Scientist: The target is acylphosphatase from Lactobacillaceae: MITNEIIVHGLVQGVGFRFMTKLVADQLHVFGTVENLANGDVRIVAQADSETMTHFLTKIKASPSPSGHVETMQVRELTDVQPLHSFRVTG

The starting antibody Fv, numbered sequentially along each chain, is: VH: EVKLEESGGGLVQPGGSMKLSCVASGFDFSKYFMNWVRQSPEKGLEWVAEIRTKNQNYGTHYAESVKGRFTISRDDSKSSVYLQMNNLRPEDTGIYYCTRKEDIFLLYWGQGTLVTVSA VL: DIVLTQSPASLAVSLGQRATISCRASESVEHNGFNLLNWFQQKPGQPPKLLIYSASKLQSGVPARFSGSGSGTDFSLNIHPMEEDDIAMYFCQQNKKKPPTFGGGTKLEIK

The two are predicted to dock like this:
């Protein structure tokens, strides 16, 4: 199990990006959270095995929403994160 | 509780002008794209216009049928969105709804305001 | 634009029976394995109310007698058992491509 923080920059607020991210996460069995940041970016915390994480990151980079567009995506591994049991939109 | 309240509709002759208003409450208006959707017996529900947030430079988009004649605008300090309608045609007749886009669907709608364009 | 064609235009159903409303899209509304097709209910004098999103998922507070199915271009809304409160207009709506578009509507009545 890997836990990553993903900061997504682009046309990612107001286009259903968080909603579709949750749908993709639930389909792939990824646990975590997604929230809008004040600067217009989206923050995702994702926990999954290595293979699933690769698939999830590919879907996010291509934009889960047909109306969204990802310009950049910064991924950072988090340590000392307890197991998560759901994927939630938090903000 | 999310509330949207439209006003400004009425009877107008072809070629005339009218400005619709929608006042929002119960949420942080400045963080949401806002839309107008109209409904007529002949055409059903028809998306009209969208205005984006400050983070998206207040970008605007219009249905082809109204482009050049209608202008959507917003005033975040008044939690209000507007639709300026010029050179009105009988085909513009309908109930105009102010909507807040939620994710990928139009979740919150006002009660609508009737616009009648008739000689 | 994606054109949504609903059928029938009008439907009368006895209390307790099944009502089925169809929606066909001129092109696929699928994105990432999800169908971006919604169903709205509109009662007289009221704005549309979301019932079903992503073809088959119930919006919060919607009774389980409503269900949605279909994929790609062909979709259905089912109501079973039919209740008096279900008398309304029903619309499908896609949000795969801009502009968002609506079906022409189906008037549902009690037989």
């Amino acid at each position: 199990m890997i836990t990553n923080e993903i900061i997504v920059h682009g046309l990612v607020q107001g286009v259903g990006f968080r909603f579709m991210t949750k749908l993709v996460a639930d389909q792939l069995h990824v646990f975590g959270t997604v929230e809008n940041l004040a600067n217009g970016d989206v923050r995702i915390v994702a926990q999954a095995d290595s293979e699933t994480m690769t698939h999830f990151l590919t879907k996010i980079k291509a934009s889960p929403s047909p109306s969204g567009h990802v310009e950049t995506m910064q991924v950072r591994e988090l340590t000392d994160v307890q197991p998560l049991h759901s994927f939630r939109v938090t903000g | 509780e999310v509330k949207l309240e439209e006003s400004g509709g009425g009877l107008v002759q072809p070629g005339g002008s009218m400005k619709l208003s929608c006042v929002a409450s119960g949420f942080d208006f400045s963080k949401y794209f806002m839309n107008w959707v109209r409904q007529s017996p002949e055409k059903g529900l028809e998306w009209v216009a969208e205005i984006r947030t400050k983070n998206q430079n207040y970008g605007t988009h219009y249905a082809e049928s109204v482009k050049g004649r209608f202008t959507i605008s917003r005033d975040d300090s008044k939690s209000s969105v507007y639709l300026q309608m010029n050179n009105l045609r009988p085909e513009d007749t309908g109930i105009y709804y102010c909507t807040r886009k939620e994710d990928i669907f139009l979740l919150y709608w006002g009660q609508g305001t009737l616009v009648t364009v008739s000689a | 634009d994606i054109v949504l064609t609903q059928s029938p235009a009008s439907l009368a159903v006895s209390l307790g029976q099944r009502a089925t409303i169809s929606c066909r899209a001129s092109e696929s509304v699928e994105h990432n394995g999800f169908n971006l097709l919604n169903w709205f209910q509109q009662k007289p004098g009221q704005p549309p109310k979301l019932l079903i999103y992503s073809a088959s998922k119930l919006q919060s507070g919607v009774p389980a007698r409503f269900s949605g199915s279909g994929s790609g271009t062909d979709f259905s809304l089912n109501i079973h058992p039919m209740e008096e409160d279900d008398i309304a207009m029903y619309f499908c709506q896609q949000n795969k491509k801009k502009p968002p578009t609506f079906g022409g509507g189906t008037k549902l009545e009690i037989k």

Colleague: Every structure and binding effect we discuss is computed rather than measured.

Scientist: Using HC and LC for the antibody's heavy and light chains, and no prefix for target residues, what does HC Q56->Y do?

Colleague: It gives a predicted gain. Glutamine at this CDR-H2 position rests against L11. Tyrosine keeps that contact and hydrogen-bonds to the backbone of G10, V12 and Q13, probably because its rigid ring holds a hydroxyl within reach of that loop. This becomes the template, the best design so far, on which we build.

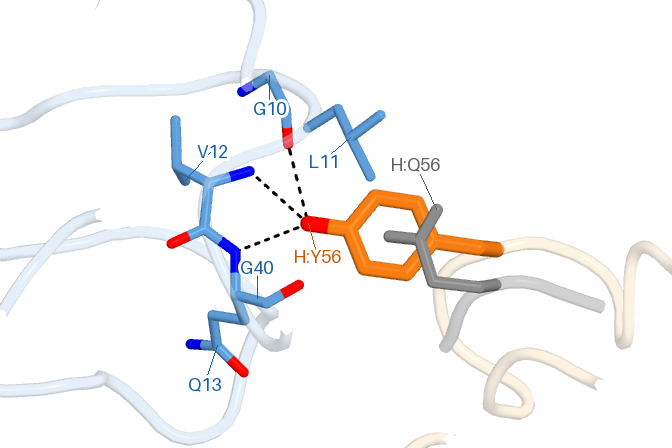
HC Q56->Y beside G10, L11, V12 and Q13, with the old side chain gray, the new one orange and target residues blue. In every panel, a dashed line is a polar contact in that particular model; the text counts only contacts that most of the models share.

Scientist: What about HC Y56->R?

Colleague: That comes out behind in the prediction. Arginine still lies against L11, but of the backbone bonds it keeps only the one to G10. A long, flexible hydrogen-bond donor seems a poor substitute for the ring and hydroxyl.

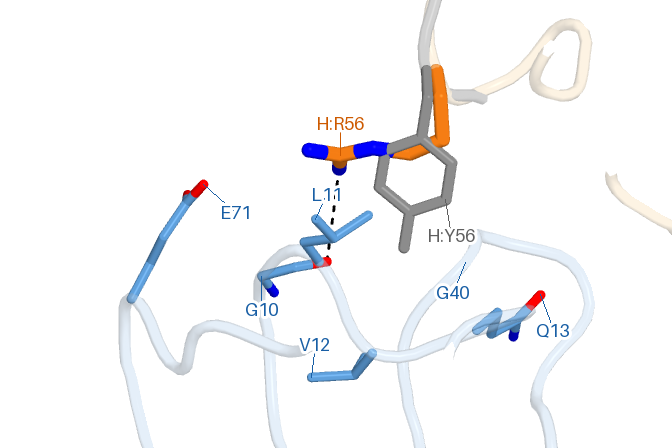
HC Y56->R beside target residues G10 to Q13.

Scientist: And HC Y56->Q together with LC H31->F and LC K96->L?

Colleague: This design is predicted to bind worse. HC Q56 gives up the loop bonds, and LC F31, in CDR-L1, touches P64, S65 and P66 but loses histidine's bonds to the S63 and P64 backbone. In CDR-L3, LC L96 meets P66 as lysine does. The missing hydrogen bonds are a plausible cause, though each replacement's share is unknown.

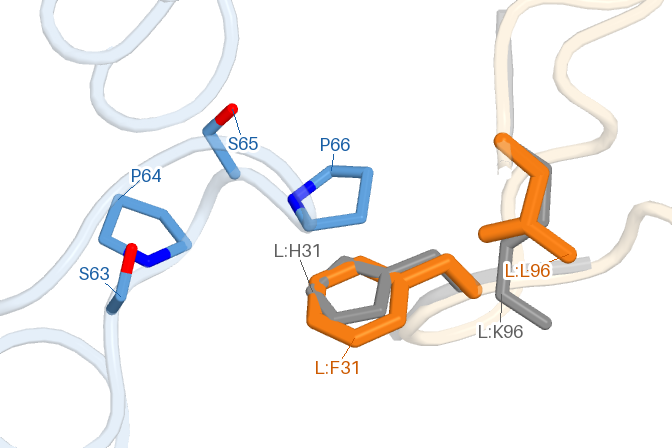
LC H31->F and LC K96->L beside target residues S63 to P66.

Scientist: How does HC F33->L fare in CDR-H1?

Colleague: It is a predicted loss. Phenylalanine spans L11 and G14, whereas leucine reaches only G14. Glycine leaves the backbone exposed, and a flat ring may cover that surface better than a branched side chain.

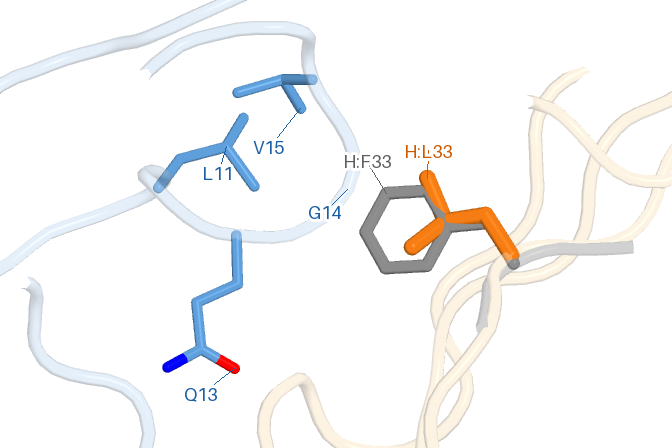
HC F33->L near target residues L11, Q13 and G14.

Scientist: What happens with LC H31->Y?

Colleague: It is predicted to improve binding and joins the template. The backbone bonds shift from S63 and P64 to A62 and S63, and the ring now lies along P64 as well as S65 and P66. Neighboring LC N32 gains a hydrogen bond to K59. Aromatic rings pair well with proline, and tyrosine may suit this loop by offering a broad face plus a polar tip.

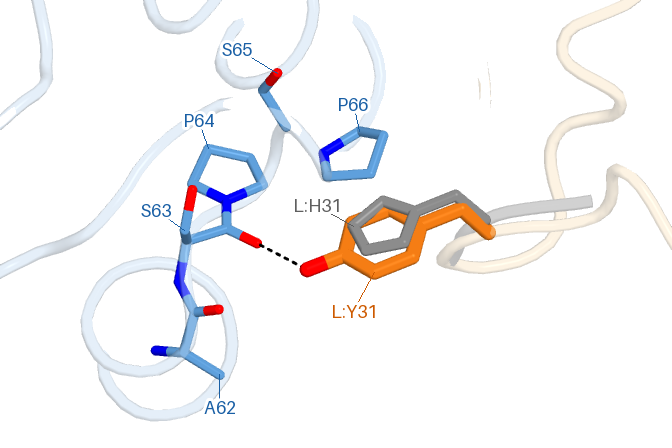
LC H31->Y beside target residues A62 to P66.

Scientist: What does the model make of HC Y56->L?

Colleague: A large predicted loss. Leucine forfeits the backbone bonds and the L11 contact, merely grazing Q13. The light chain's bonds to A62 and K59 also disappear. Hydrophobic bulk alone appears insufficient here.

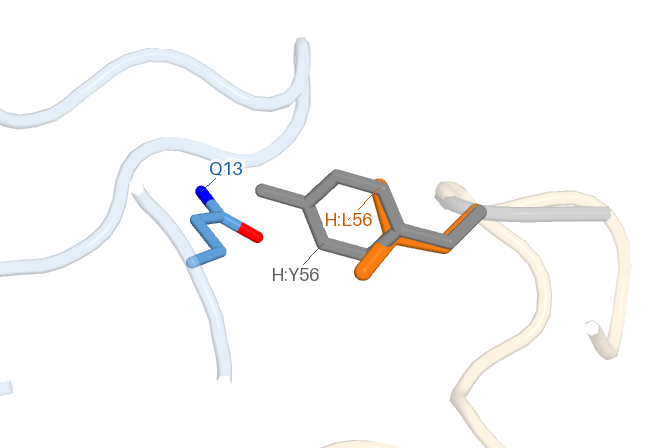
HC Y56->L near target Q13, with the old binder laid onto the new pose.

Scientist: Suppose we combine HC K31->Q, HC N55->A and HC K101->I?

Colleague: The combination comes out ahead in the prediction, and all three enter the template. In CDR-H1, HC Q31 meets A38, where lysine has no steady contact. HC A55 in CDR-H2 and HC I101 in CDR-H3 only brush the target, like their predecessors. HC Y56 adds packing and a backbone bond at G40, and HC F33 reaches Q13, although the light chain's bonds to A62 and K59 are lost. The heavy chain may settle more closely, but no single replacement can take the credit.

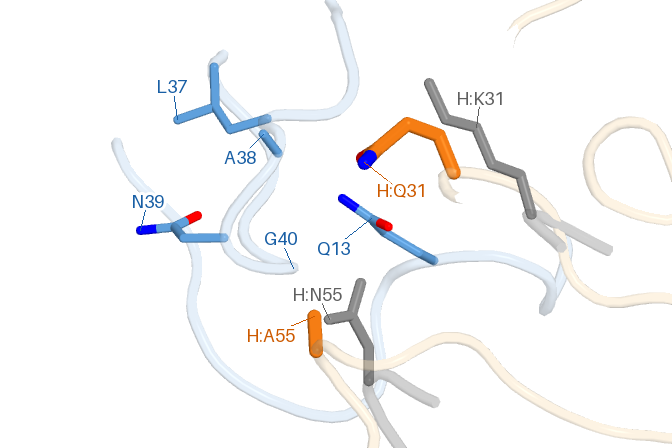
HC N55->A and HC K31->Q near target residues Q13, A38, N39 and G40.

Scientist: And HC F33->Q?

Colleague: That is less likely to bind, by the model. Glutamine keeps G14 but loses Q13, and a salt bridge between HC E102 and R18 goes too. Again, the ring seems to cover this loop better.

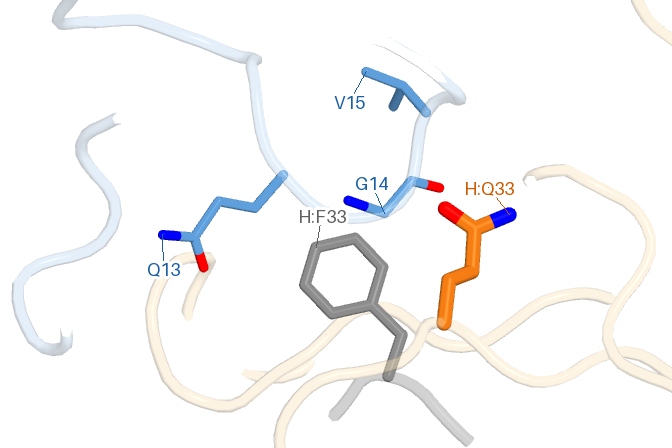
HC F33->Q beside target residues Q13, G14 and V15.

Scientist: In CDR-H3, what does HC I104->K do?

Colleague: Predicted binding is about the same, so the template keeps isoleucine. Lysine holds on to F19 while letting go of V15 and G16, which suggests those two contacts are dispensable. Its long hydrocarbon stem may serve well enough against F19.

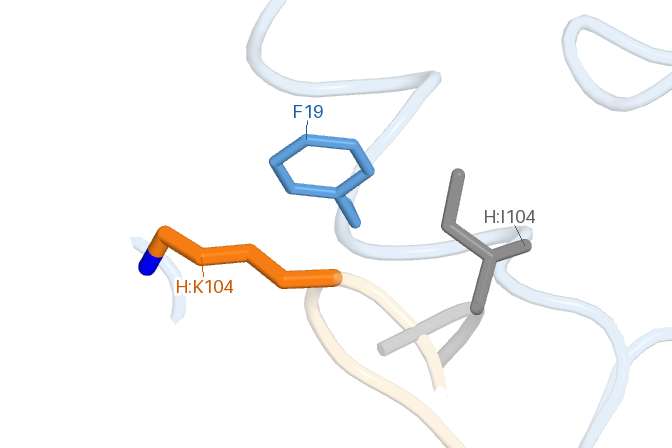
HC I104->K near target F19, with the old binder laid onto the new pose.

Scientist: How about LC P100->V in CDR-L3?

Colleague: It comes out level in the prediction and is not adopted. Neither residue makes lasting contact with the target, which fits the lack of effect.

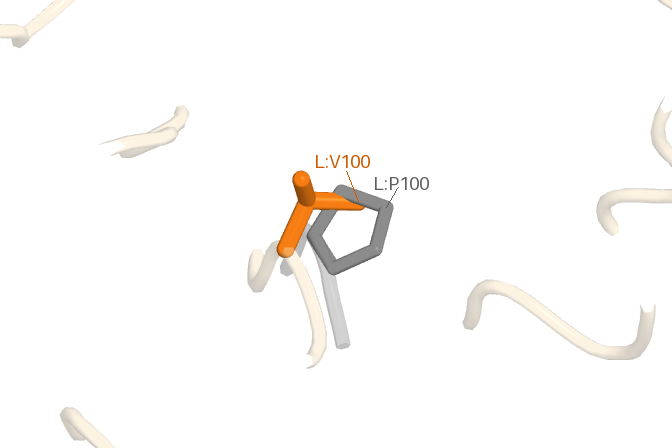
LC P100->V, with no target residue close enough to draw.

Scientist: What follows from LC F34->Y in CDR-L1?

Colleague: No clear change in predicted binding, so phenylalanine stays. Both rings sit against M20 and L23 on a target helix. Tyrosine trades packing against Q27 for hydrogen bonds to Q27 and the L23 backbone. These may do little more than replace bonds to water.

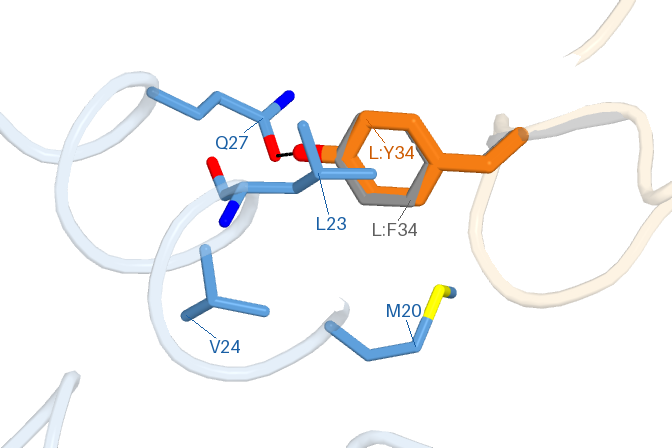
LC F34->Y beside target residues M20, L23, V24 and Q27.

Scientist: And HC Y56->Q on its own?

Colleague: It is predicted to impair binding. Tyrosine bonds to the backbone of G10, V12, Q13 and G40, while glutamine only skims G10 and L11. The HC E102 salt bridge is lost as well. This supports a role for tyrosine in bridging the two target loops.

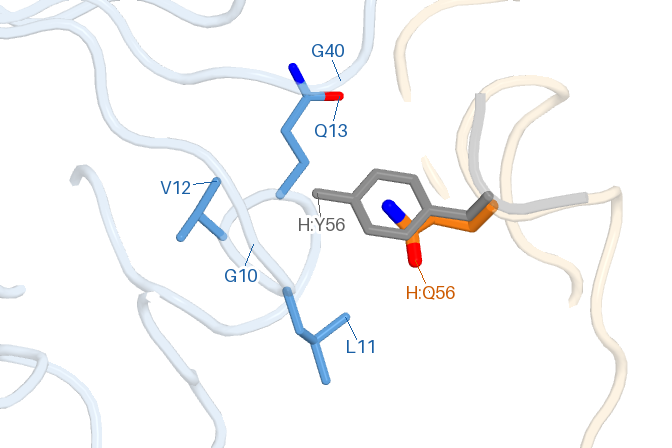
HC Y56->Q beside target residues G10 to Q13 and G40.

Scientist: Next door, what about HC A55->G?

Colleague: The design falls behind in the prediction. Alanine's light touch on A38, N39 and G40 vanishes, HC Y56 stops packing against G40, and HC E102 loses R18. Glycine's flexibility may loosen the loop that positions the tyrosine.

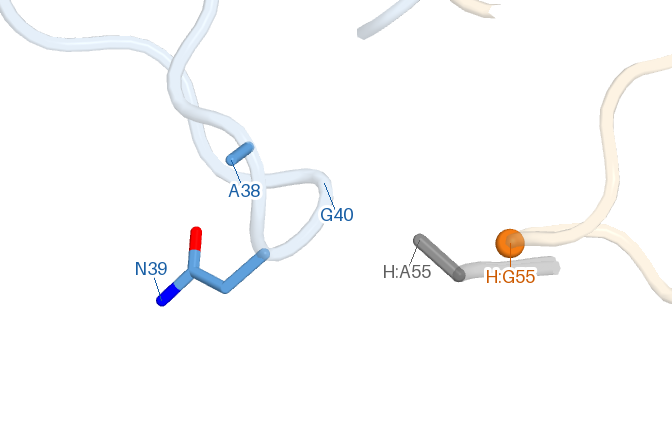
HC A55->G near target residues A38, N39 and G40.

Scientist: How do HC Q31->K, HC Y56->Q and HC I104->E do together?

Colleague: That design is predicted to bind far worse. HC K31 only grazes Q13 and A38, HC Q56 retains just L11 and the G10 bond, and HC E104 leaves V15, G16 and F19. The loss is larger than for HC Y56->Q alone, so one or both of the others probably contribute. Glutamate, with a shorter stem than lysine, may bring its charge too near the nonpolar F19.

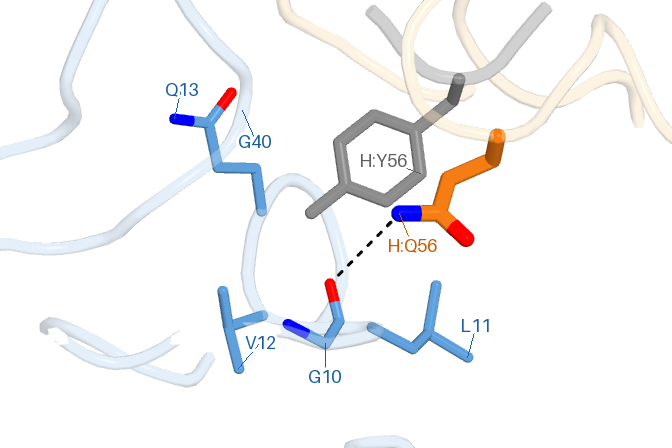
HC Y56->Q with target residues G10, L11, V12, Q13 and G40.

Scientist: What about HC K101's successor changing, HC I101->E, along with LC F34->V and LC L36->P?

Colleague: The model makes this much less likely to bind. HC E101 presses closer to G14, and LC V34 keeps M20 and L23 but loses Q27. LC P36 abandons leucine's contacts with M20 and P66. Proline could also distort CDR-L1, making it a suspect, but this design does not isolate it.

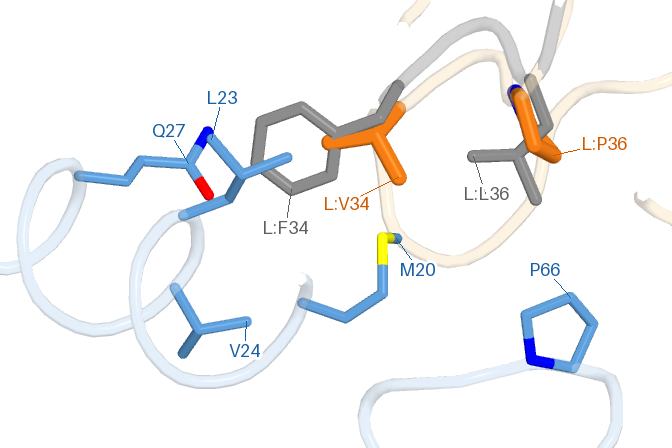
LC F34->V and LC L36->P near target residues M20, L23, Q27 and P66.

Scientist: And HC E102->N with LC Y31->N and LC Y53->D?

Colleague: Together they give a predicted loss. Neutral HC N102 cannot form the R18 salt bridge. LC N31 bonds to the backbone of P64 instead of S63 and packs only against P66. In the framework, LC D53 scarcely reaches F19, where tyrosine rests against it. Any of these could contribute.

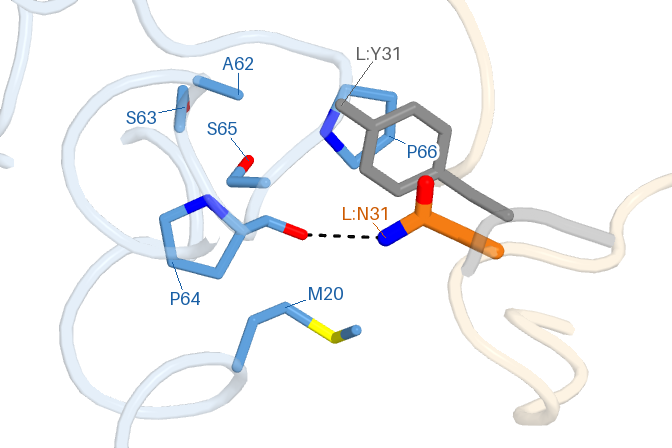
LC Y31->N beside target residues A62 to P66.

Scientist: What does HC F33->Y do?

Colleague: It comes out behind in the prediction. Tyrosine keeps Q13 and G14 and even adds a bond to the Q13 backbone, while HC Q31 loses A38. The contacts do not clearly explain this result.

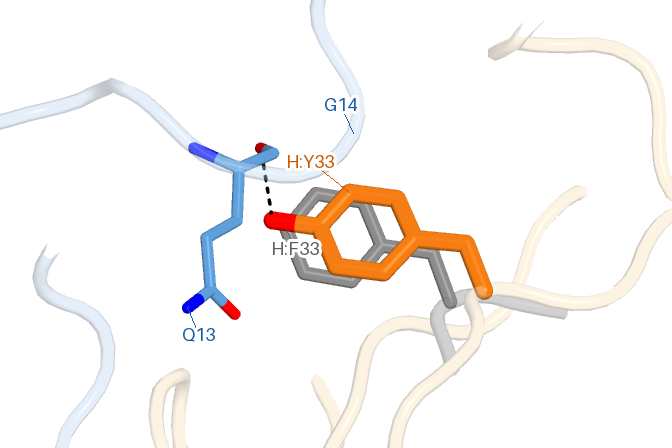
HC F33->Y beside target residues Q13 and G14.

Scientist: How does LC F34->S fare?

Colleague: Predicted binding is essentially unchanged, and the template stands. Serine only brushes M20, L23 and Q27, all of which phenylalanine lies against. With tyrosine also neutral, this position seems to contribute less than its contacts suggest.

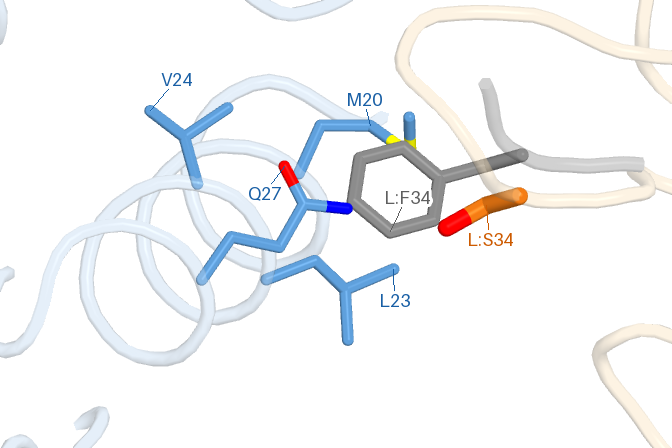
LC F34->S beside target residues M20, L23, V24 and Q27.

Scientist: Which design is best overall?

Colleague: The template carrying HC K31->Q, HC N55->A, HC Q56->Y, HC K101->I and LC H31->Y. It is predicted to bind far better than the start, with a confidently modelled interface: VH: EVKLEESGGGLVQPGGSMKLSCVASGFDFSQYFMNWVRQSPEKGLEWVAEIRTKAYNYGTHYAESVKGRFTISRDDSKSSVYLQMNNLRPEDTGIYYCTRIEDIFLLYWGQGTLVTVSA VL: DIVLTQSPASLAVSLGQRATISCRASESVEYNGFNLLNWFQQKPGQPPKLLIYSASKLQSGVPARFSGSGSGTDFSLNIHPMEEDDIAMYFCQQNKKKPPTFGGGTKLEIK

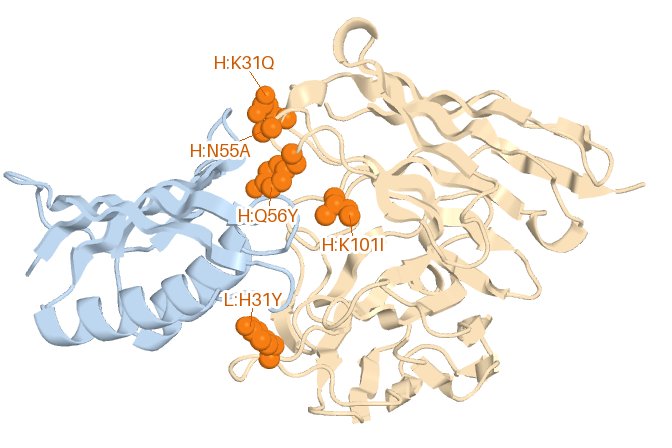
The whole final complex, with the target pale blue, the binder pale orange and side chains that differ from the start as orange spheres.

Scientist: So what does this target want from a binder?

Colleague: The predictions favor aromatic side chains against its exposed loops. The clearest case is HC Y56, bonding to the backbone of G10, V12, Q13 and G40. LC Y31 similarly combines packing and hydrogen bonding along S63 to P66. Over Q13 and G14, the plain ring of HC F33 is preferred to leucine, glutamine or tyrosine.

At the helix, the modelled interface uses acidic HC E102 and HC D103 against R18, with HC D103 also bonding to the backbone from G16 to F19. HC I104, HC F105 and LC Y53 surround F19, and LC L36 spans M20 and P66. Of these, only HC I104 is replaced alone, and it tolerates lysine, so the individual importance of the others is uncertain. LC F34 and LC P100 also tolerate change.

The predictions argue against giving up HC Y56 or putting glycine at HC position 55. Less certainly, since the evidence comes from combinations, they disfavor acidic replacements facing F19 and proline at LC position 36. An extra hydrogen bond alone does not ensure a predicted gain.